# Side-chain swaps in a nanobody against an AlpA family regulator

The target is an AlpA family phage regulatory protein from Neisseriaceae.

Target sequence: MENISIRMLRLPDVMAVTGLSRAAIYAKNNPKDKARFDADFPQRVQLSANAVAWPSDGLQAWLDKRIAASRKQHQQGAAA

Starting nanobody, numbered sequentially along the chain: QVQLQESGGGLVQAGGSLRLSCAASGSISNRTLMGWYRQAPGKQRELLASIWIAGLERYADSVKDRFTISRDNAKNTVYLQINSLKPEDTAVYYCNSDNFRNGIVVDDYWGQGTQVTVSS

Predicted structure:
């Protein structure tokens, strides 16, 4: 998939798009949290001293893997 | 629960255009992902385009210069503009919607499909 637009998404949009909690999103970015760190999840970018955002292209790629796994598990709905 | 219904398919000459519509029975304003797929006989269903709740759009490389997805939340409708059609675009076109909970696909809804046939 190719993105036509790339945006820097703030936390409320990341939560809305992924269904993840604030804590889960930050845990996915934290390599020291060995149980919840997710190297495939996009790393946040510091926009200013008090503002961070996540790049939309990385987030969409991460979600694409989730969608593909869901489709494979269902195998077009017929195989269950 | 949301029901999806595609329309706008039909027979069109190569080089022509169609606008497909996906009407939802309920609000789509909080649906995380709306997408268009197609399936030709004997082939696997393929993702063509998706549009996310923040208006972010994605396209398959095979269609990126010819297809445009858009979303009208006030009308609870998602559109796929399909231009410069080729005989190989002949397929049943499906609308899909997904939400996500904890990064997992939930509330996966599909329409019944609309046939697009492209003649030379």
């Amino acid at each position: 998939m190719e993105n036509i637009s790339i945006r820097m998404l703030r936390l409320p949009d990341v939560m809305a798009v992924t269904g993840l909690s604030r804590a889960a999103i930050y845990a996915k970015n934290n390599p020291k949290d060995k149980a919840r760190f997710d190297a495939d999840f996009p790393q946040r970018v510091q926009l200013s001293a008090n503002a961070v955002a996540w790049p939309s292209d990385g987030l969409q790629a991460w979600l694409d893997k989730r969608i593909a796994a869901s489709r494979k598990q269902h195998q077009q709905g017929a195989a269950a | 629960q949301v029901q999806l219904q595609e329309s706008g398919g039909g027979l069109v000459q190569a080089g022509g255009s169609l606008r497909l519509s996906c009407a939802a029975s309920g609000s789509i304003s909080n649906r995380t992902l709306m997408g268009w797929y197609r399936q030709a006989p004997g082939k696997q269903r393929e993702l063509l385009a998706s549009i996310w709740i923040a208006g972010l759009e994605r396209y398959a490389d095979s269609v990126k210069d010819r297809f445009t997805i858009s979303r009208d939340n006030a009308k609870n409708t998602v559109y796929l503009q399909i231009n410069s059609l080729k005989p190989e675009d002949t397929a049943v076109y499906y609308c899909n919607s997904d939400n996500f909970r904890n990064g997992i696909v939930v509330d996966d809804y599909w329409g019944q499909g609309t046939q697009v046939t492209v003649s030379s």

All structures and binding effects described here are computed predictions, not laboratory measurements.

## 1. E57S, D98S and F100W

With E57S, D98S and F100W, the variant comes out far behind the starting design, our first reference, in the prediction. In the reference, the binder's Asp98 forms a salt bridge with target Arg71, its Phe100 rests against target Thr18, Leu63 and Ile67, and its Glu57 makes little contact. The variant finds no reliable binding position, so the responsible swap cannot be identified.

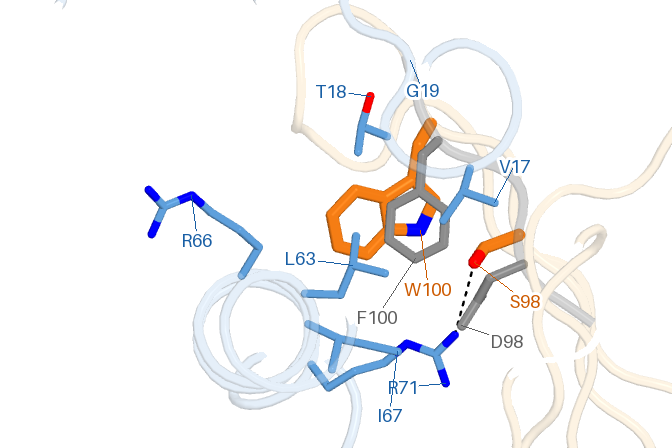
F100W and D98S near target Thr18, Leu63, Ile67 and Arg71, with old side chains gray, new ones orange and target residues blue. Only one of the repeated predictions is pictured each time, with dashes for its possible hydrogen bonds; the text goes by what most predictions agree on, which may be fewer bonds.

## 2. E57Y and G103D

Pairing E57Y with G103D puts the variant far behind in the prediction, with no dependable placement on the target. The binder's Gly103, in CDR3, makes a backbone hydrogen bond to target Thr18. Adding a side chain may crowd that close approach, although the tyrosine could also be at fault.

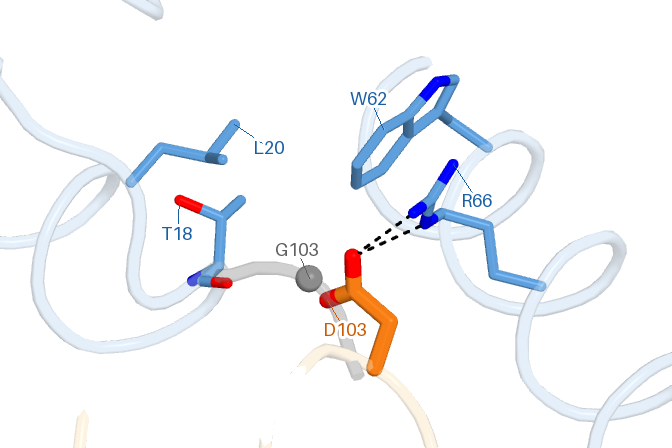
G103D with target Thr18, Leu20, Trp62 and Arg66.

## 3. A54W and Y59W

Two CDR2 swaps, A54W and Y59W, come out far behind in the prediction. The binder's original Ala54 hydrogen-bonds through its backbone to target Arg7, while its Tyr59 meets target Glu2 and Ile4. Either indole ring might be too bulky, but the modelled complex is too uncertain to tell.

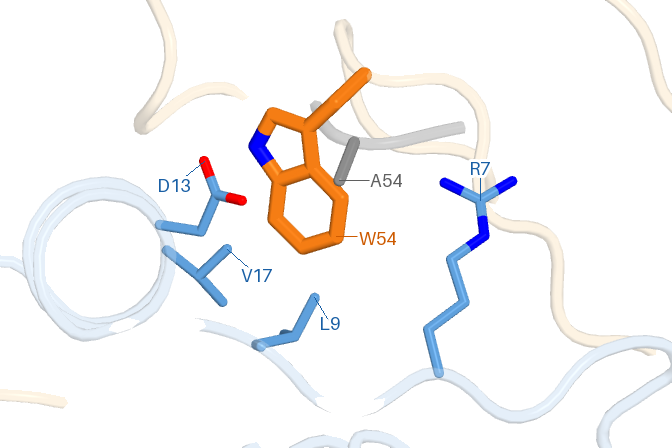
A54W laid onto the earlier design's pose, beside target Arg7, Leu9, Asp13 and Val17.

## 4. A54I and D98F

The variant carrying A54I and D98F comes out ahead in the prediction and becomes the reference. The binder's Ile54 keeps the backbone bond to target Arg7 and reaches Leu9, Asp13 and Val17 as well. In CDR3, Phe98 gives up the salt bridge to target Arg71 and lies against target Ile67. Both swaps add nonpolar contact, which plausibly outweighs the lost charge pair, though their shares cannot be separated.

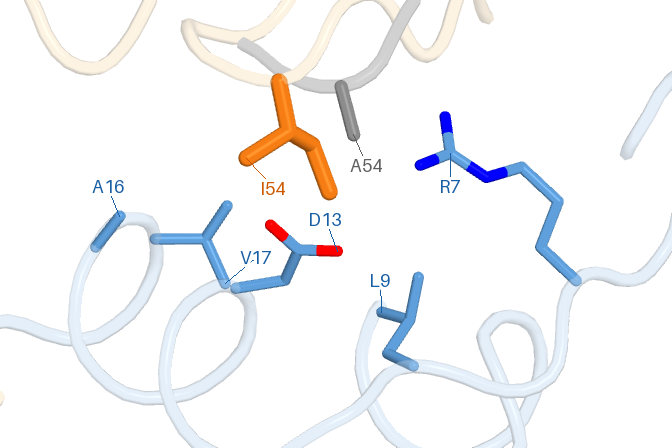
A54I among target Arg7, Leu9, Asp13, Ala16 and Val17.

## 5. L56S and N96Q

L56S together with N96Q falls behind in the prediction. The binder's Leu56 leans on target Arg7 and Leu9, whereas serine only grazes Arg7. Its Asn96 hydrogen-bonds to target Arg71, and the longer glutamine loses that bond. A backbone bond from binder Val105 to target Ser70 also disappears. Either swap could account for the setback.

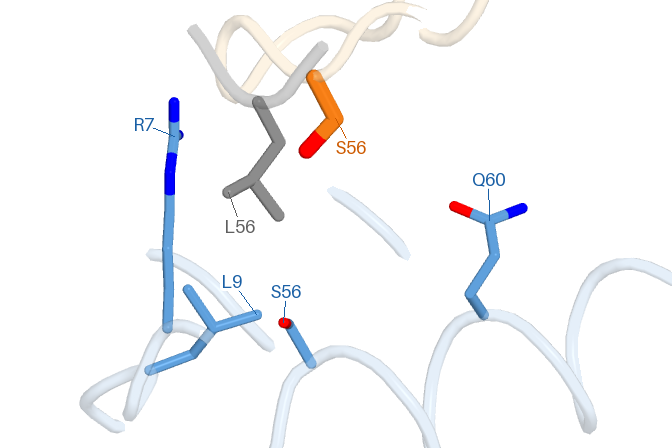
L56S with target Arg7, Leu9, Ser56 and Gln60.

## 6. F100M

On its own, F100M comes out ahead in the prediction and is carried into the reference. Like phenylalanine, the binder's Met100 touches target Thr18 and Leu63, but it exchanges Arg66 and Ile67 for Val17 and Trp62. A flexible chain probably fits this largely nonpolar recess better than a rigid ring. Elsewhere, binder Trp52 gains a hydrogen bond to target Gln60 and binder Trp110 meets target Arg71, while the backbone bond to target Ser70 is lost.

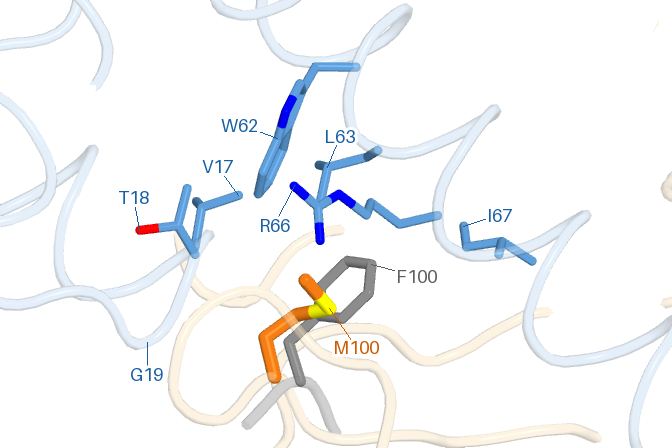
F100M among target Val17, Thr18, Trp62, Leu63, Arg66 and Ile67.

## 7. W52I and I54W

The prediction places W52I with I54W far behind the reference. The binder's Trp52 spans target Val17, Gln60 and Leu63 and hydrogen-bonds to Gln60; isoleucine retains only Val17. The new Trp54 keeps the packing partners of Ile54 and adds target Leu59, but loses the backbone bond to target Arg7. Moving the large ring along CDR2 appears not to replace what it does at position 52.

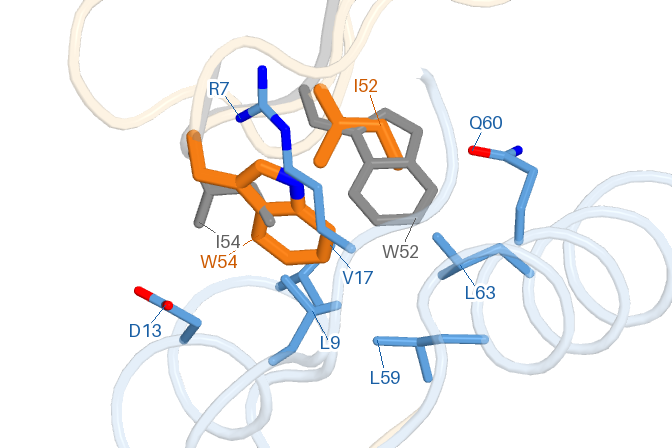
I54W and W52I with target Arg7, Leu9, Val17, Leu59, Gln60 and Leu63.

## 8. M100S

M100S leaves the variant behind in the prediction. The binder's Ser100 touches target Thr18 and hydrogen-bonds to its backbone, but no longer reaches Val17, Trp62 or Leu63. Filling this recess with a nonpolar chain seems to be worth more than a polar bond at its edge.

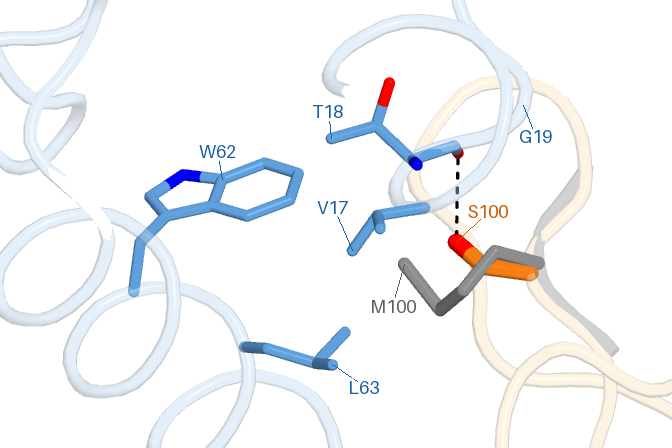
M100S with target Val17, Thr18, Trp62 and Leu63.

## 9. V105L

The V105L variant comes out about level in the prediction, so the reference stands. The binder's Val105 lies against target Ile67 and Ser70, and leucine keeps only Ile67. Binder Arg58 also loses touch with target Met1. Either aliphatic side chain appears adequate on this stretch of helix.

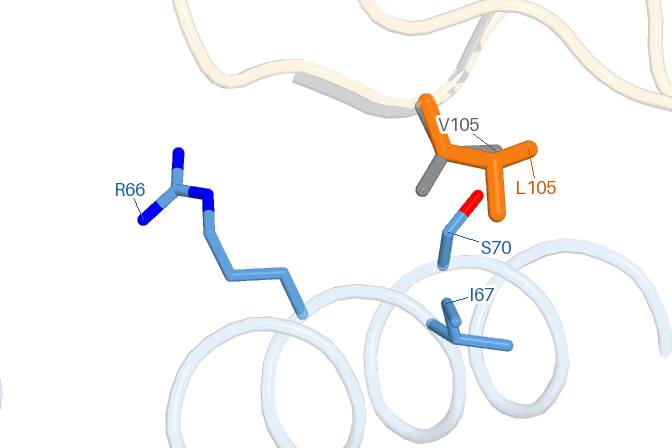
V105L beside target Arg66, Ile67 and Ser70.

## 10. I54L

Swapping one isomer for another, I54L, comes out behind in the prediction. The binder's Leu54 still touches target Leu9, Asp13 and Val17, but the backbone bond to Arg7 goes, as does the contact between binder Ile53 and target Ala16. Binder Met100 picks up target Arg66. Isoleucine branches closer to the backbone, which may hold CDR2 in a better-fitting shape.

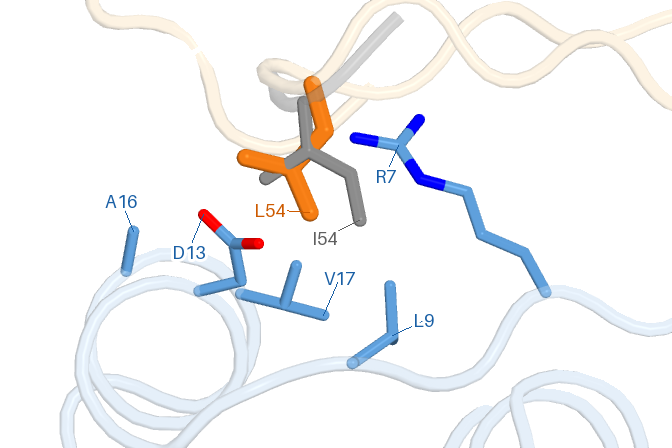
I54L among target Arg7, Leu9, Asp13, Ala16 and Val17.

## 11. W52M, I54Y and R101H

Combining W52M, I54Y and R101H lands the variant behind in the prediction. The binder's Met52 keeps target Val17 and Leu63 but loses both packing and hydrogen bonding with Gln60. Its Tyr54 retains target Arg7, Leu9 and Val17 while losing Asp13. Binder residue 101 scarcely meets the target in either form, so the CDR2 swaps are the likelier causes.

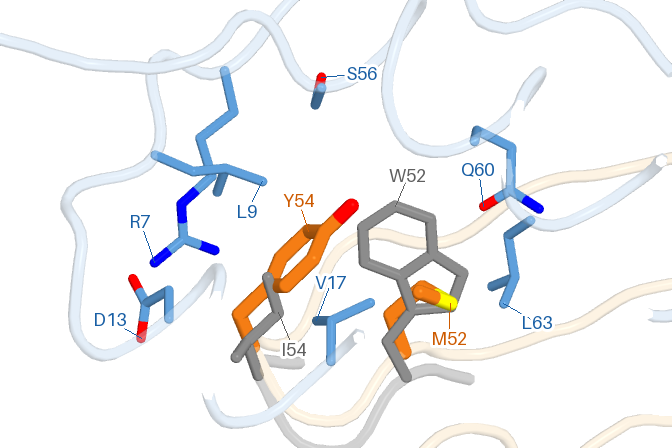
I54Y and W52M with target Arg7, Leu9, Asp13, Val17, Gln60 and Leu63.

## 12. N102L

N102L comes out roughly even with the reference in the prediction and is not kept. Whether asparagine or leucine, binder residue 102 hydrogen-bonds to target Gly19 from backbone to backbone. That bond needs no particular side chain, which probably explains the tolerance.

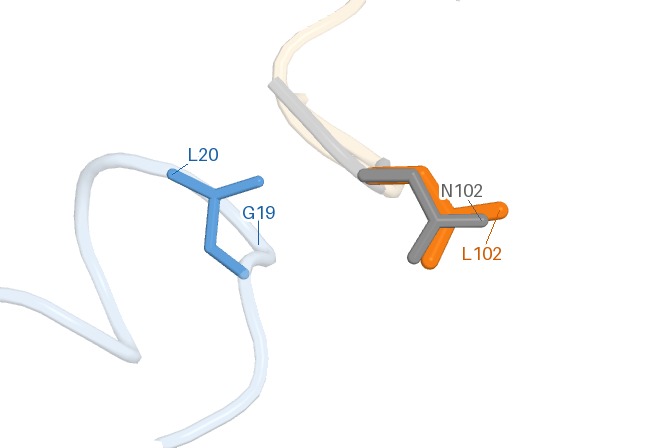
N102L beside target Gly19 and Leu20.

## 13. I54N, Y59L and G103F

With I54N, Y59L and G103F, the variant drops far behind in the prediction and has no trustworthy binding position. Asparagine puts a polar group where binder Ile54 covers target Leu9 and Val17. Phenylalanine adds bulk where the backbone of binder Gly103 bonds to target Thr18 and Arg66. Either could be disruptive, whereas binder Tyr59 only brushes target Met1 in the current reference.

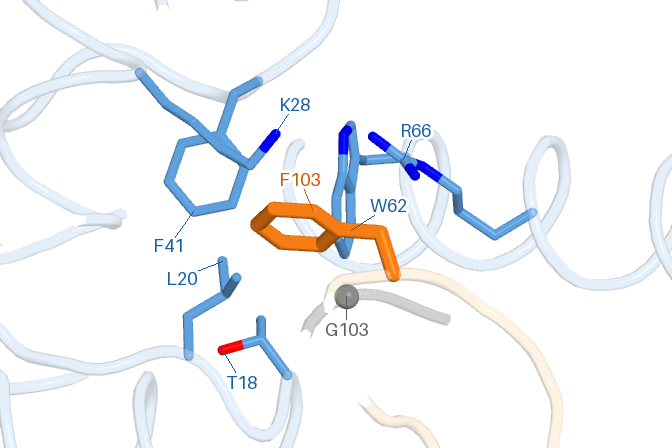
G103F laid onto the earlier design's pose, near target Thr18, Leu20, Trp62 and Arg66.

## 14. L56T, I104E and D107E

Together, L56T, I104E and D107E come out ahead in the prediction and form the new reference. The binder's Thr56 replaces leucine's packing on target Arg7 with a hydrogen bond. Its Glu104 forms a salt bridge with target Arg66, where isoleucine had no lasting contact, and residue 107 stays unengaged. The bond from binder Ile54 to target Arg7 is lost, along with the contact from binder Arg58 to target Met1. Polar partners for the two arginines may explain the gain, but no swap is isolated.

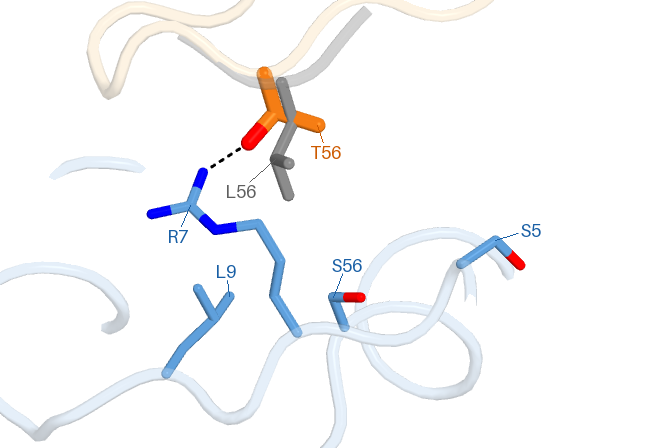
L56T with target Ser5, Arg7, Leu9 and Ser56.

## 15. N96Q and E104D

In the prediction, N96Q plus E104D comes out behind. The binder's shorter Asp104 still pairs with target Arg66. Its Gln96 again fails to make the hydrogen bond to target Arg71, and binder Trp110 loses that arginine too. As in variant 5, the glutamine is a likely culprit, though it is never tested alone.

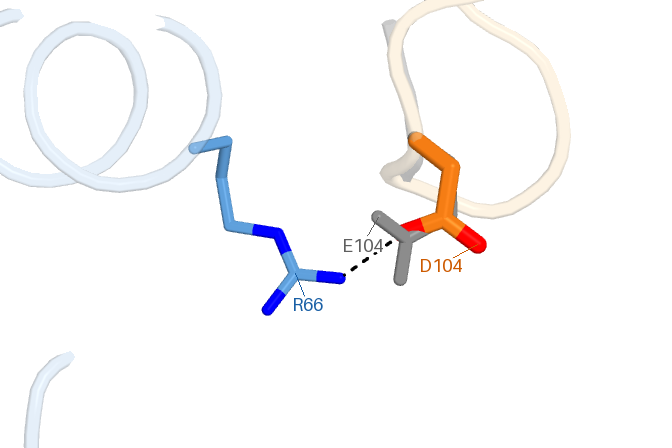
E104D beside target Arg66.

## 16. N102M and E104L

N102M with E104L ends up about level in the prediction, leaving the reference unchanged. The binder's Met102 preserves the backbone bond to target Gly19. Its Leu104 gives up the salt bridge to target Arg66, and binder Trp52 loses its hydrogen bond to target Gln60. The contacts do not explain why these losses cost so little, but the result suggests that the salt bridge is dispensable.

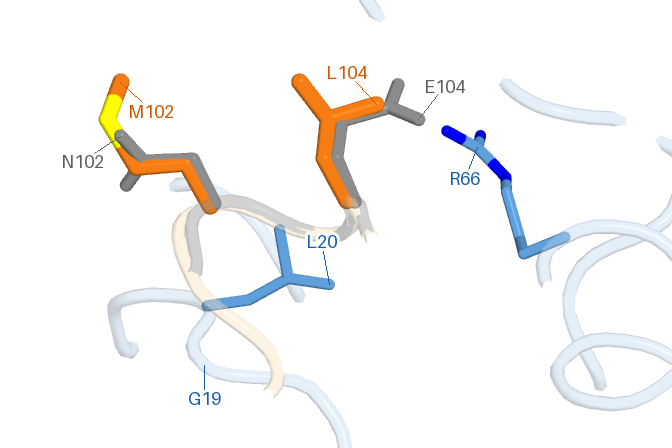
N102M and E104L with target Gly19, Leu20 and Arg66.

## 17. I54L, R58M and V105Y

The swaps I54L, R58M and V105Y come out far behind in the prediction, with no convincing placement on the target. I54L is already unfavorable alone. Methionine cannot reproduce the salt bridge from binder Arg58 to target Asp64, and tyrosine may be too large where binder Val105 meets target Ile67 and Ser70. How much each contributes is unresolved.

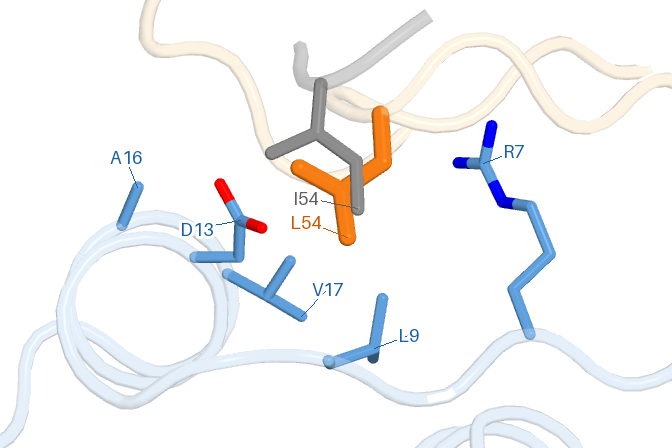
I54L with target Arg7, Leu9, Asp13, Ala16 and Val17.

## The best design and what the target favors

Variant 14 is the best overall, carrying A54I, L56T, D98F, F100M, I104E and D107E. It comes out far ahead of the starting design in the prediction, with a confidently modelled interface.

Final sequence: QVQLQESGGGLVQAGGSLRLSCAASGSISNRTLMGWYRQAPGKQRELLASIWIIGTERYADSVKDRFTISRDNAKNTVYLQINSLKPEDTAVYYCNSFNMRNGEVVEDYWGQGTQVTVSS

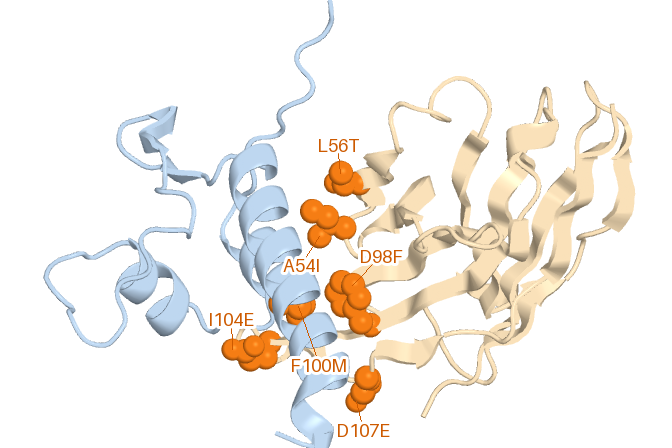
The whole final complex, with the target pale blue, the binder pale orange and side chains that differ from the start as orange spheres.

The predictions favor nonpolar side chains of the right shape over the target's Leu9, Val17, Leu63 and Ile67. On the binder, the clearest preferences are for methionine over phenylalanine or serine at 100, and isoleucine over leucine at 54. Trp52 bridges target Val17, Gln60 and Leu63, and both variants replacing it fall behind, albeit with other swaps present. Binder Phe98 and a modest aliphatic residue at 105 cover target Ile67.

Around this core, the favored design supplies polar partners for the target's charges. Binder Tyr37, Asn96 and Asp108 engage target Arg71, binder Arg58 pairs with target Asp64, and binder Thr56 bonds to target Arg7. Binder Glu104 meets target Arg66, though that pairing appears optional. The CDR3 backbone holds the target's Thr18 and Gly19, accepting varied side chains at binder position 102 while seeming to need glycine at 103.

On the binder, the predictions argue against shrinking residue 100 to serine or putting leucine at 54. More tentatively, since these swaps come only in combinations, they also discourage aromatic or polar side chains at 54, removing Trp52 or Arg58, lengthening Asn96, and adding any side chain at 103.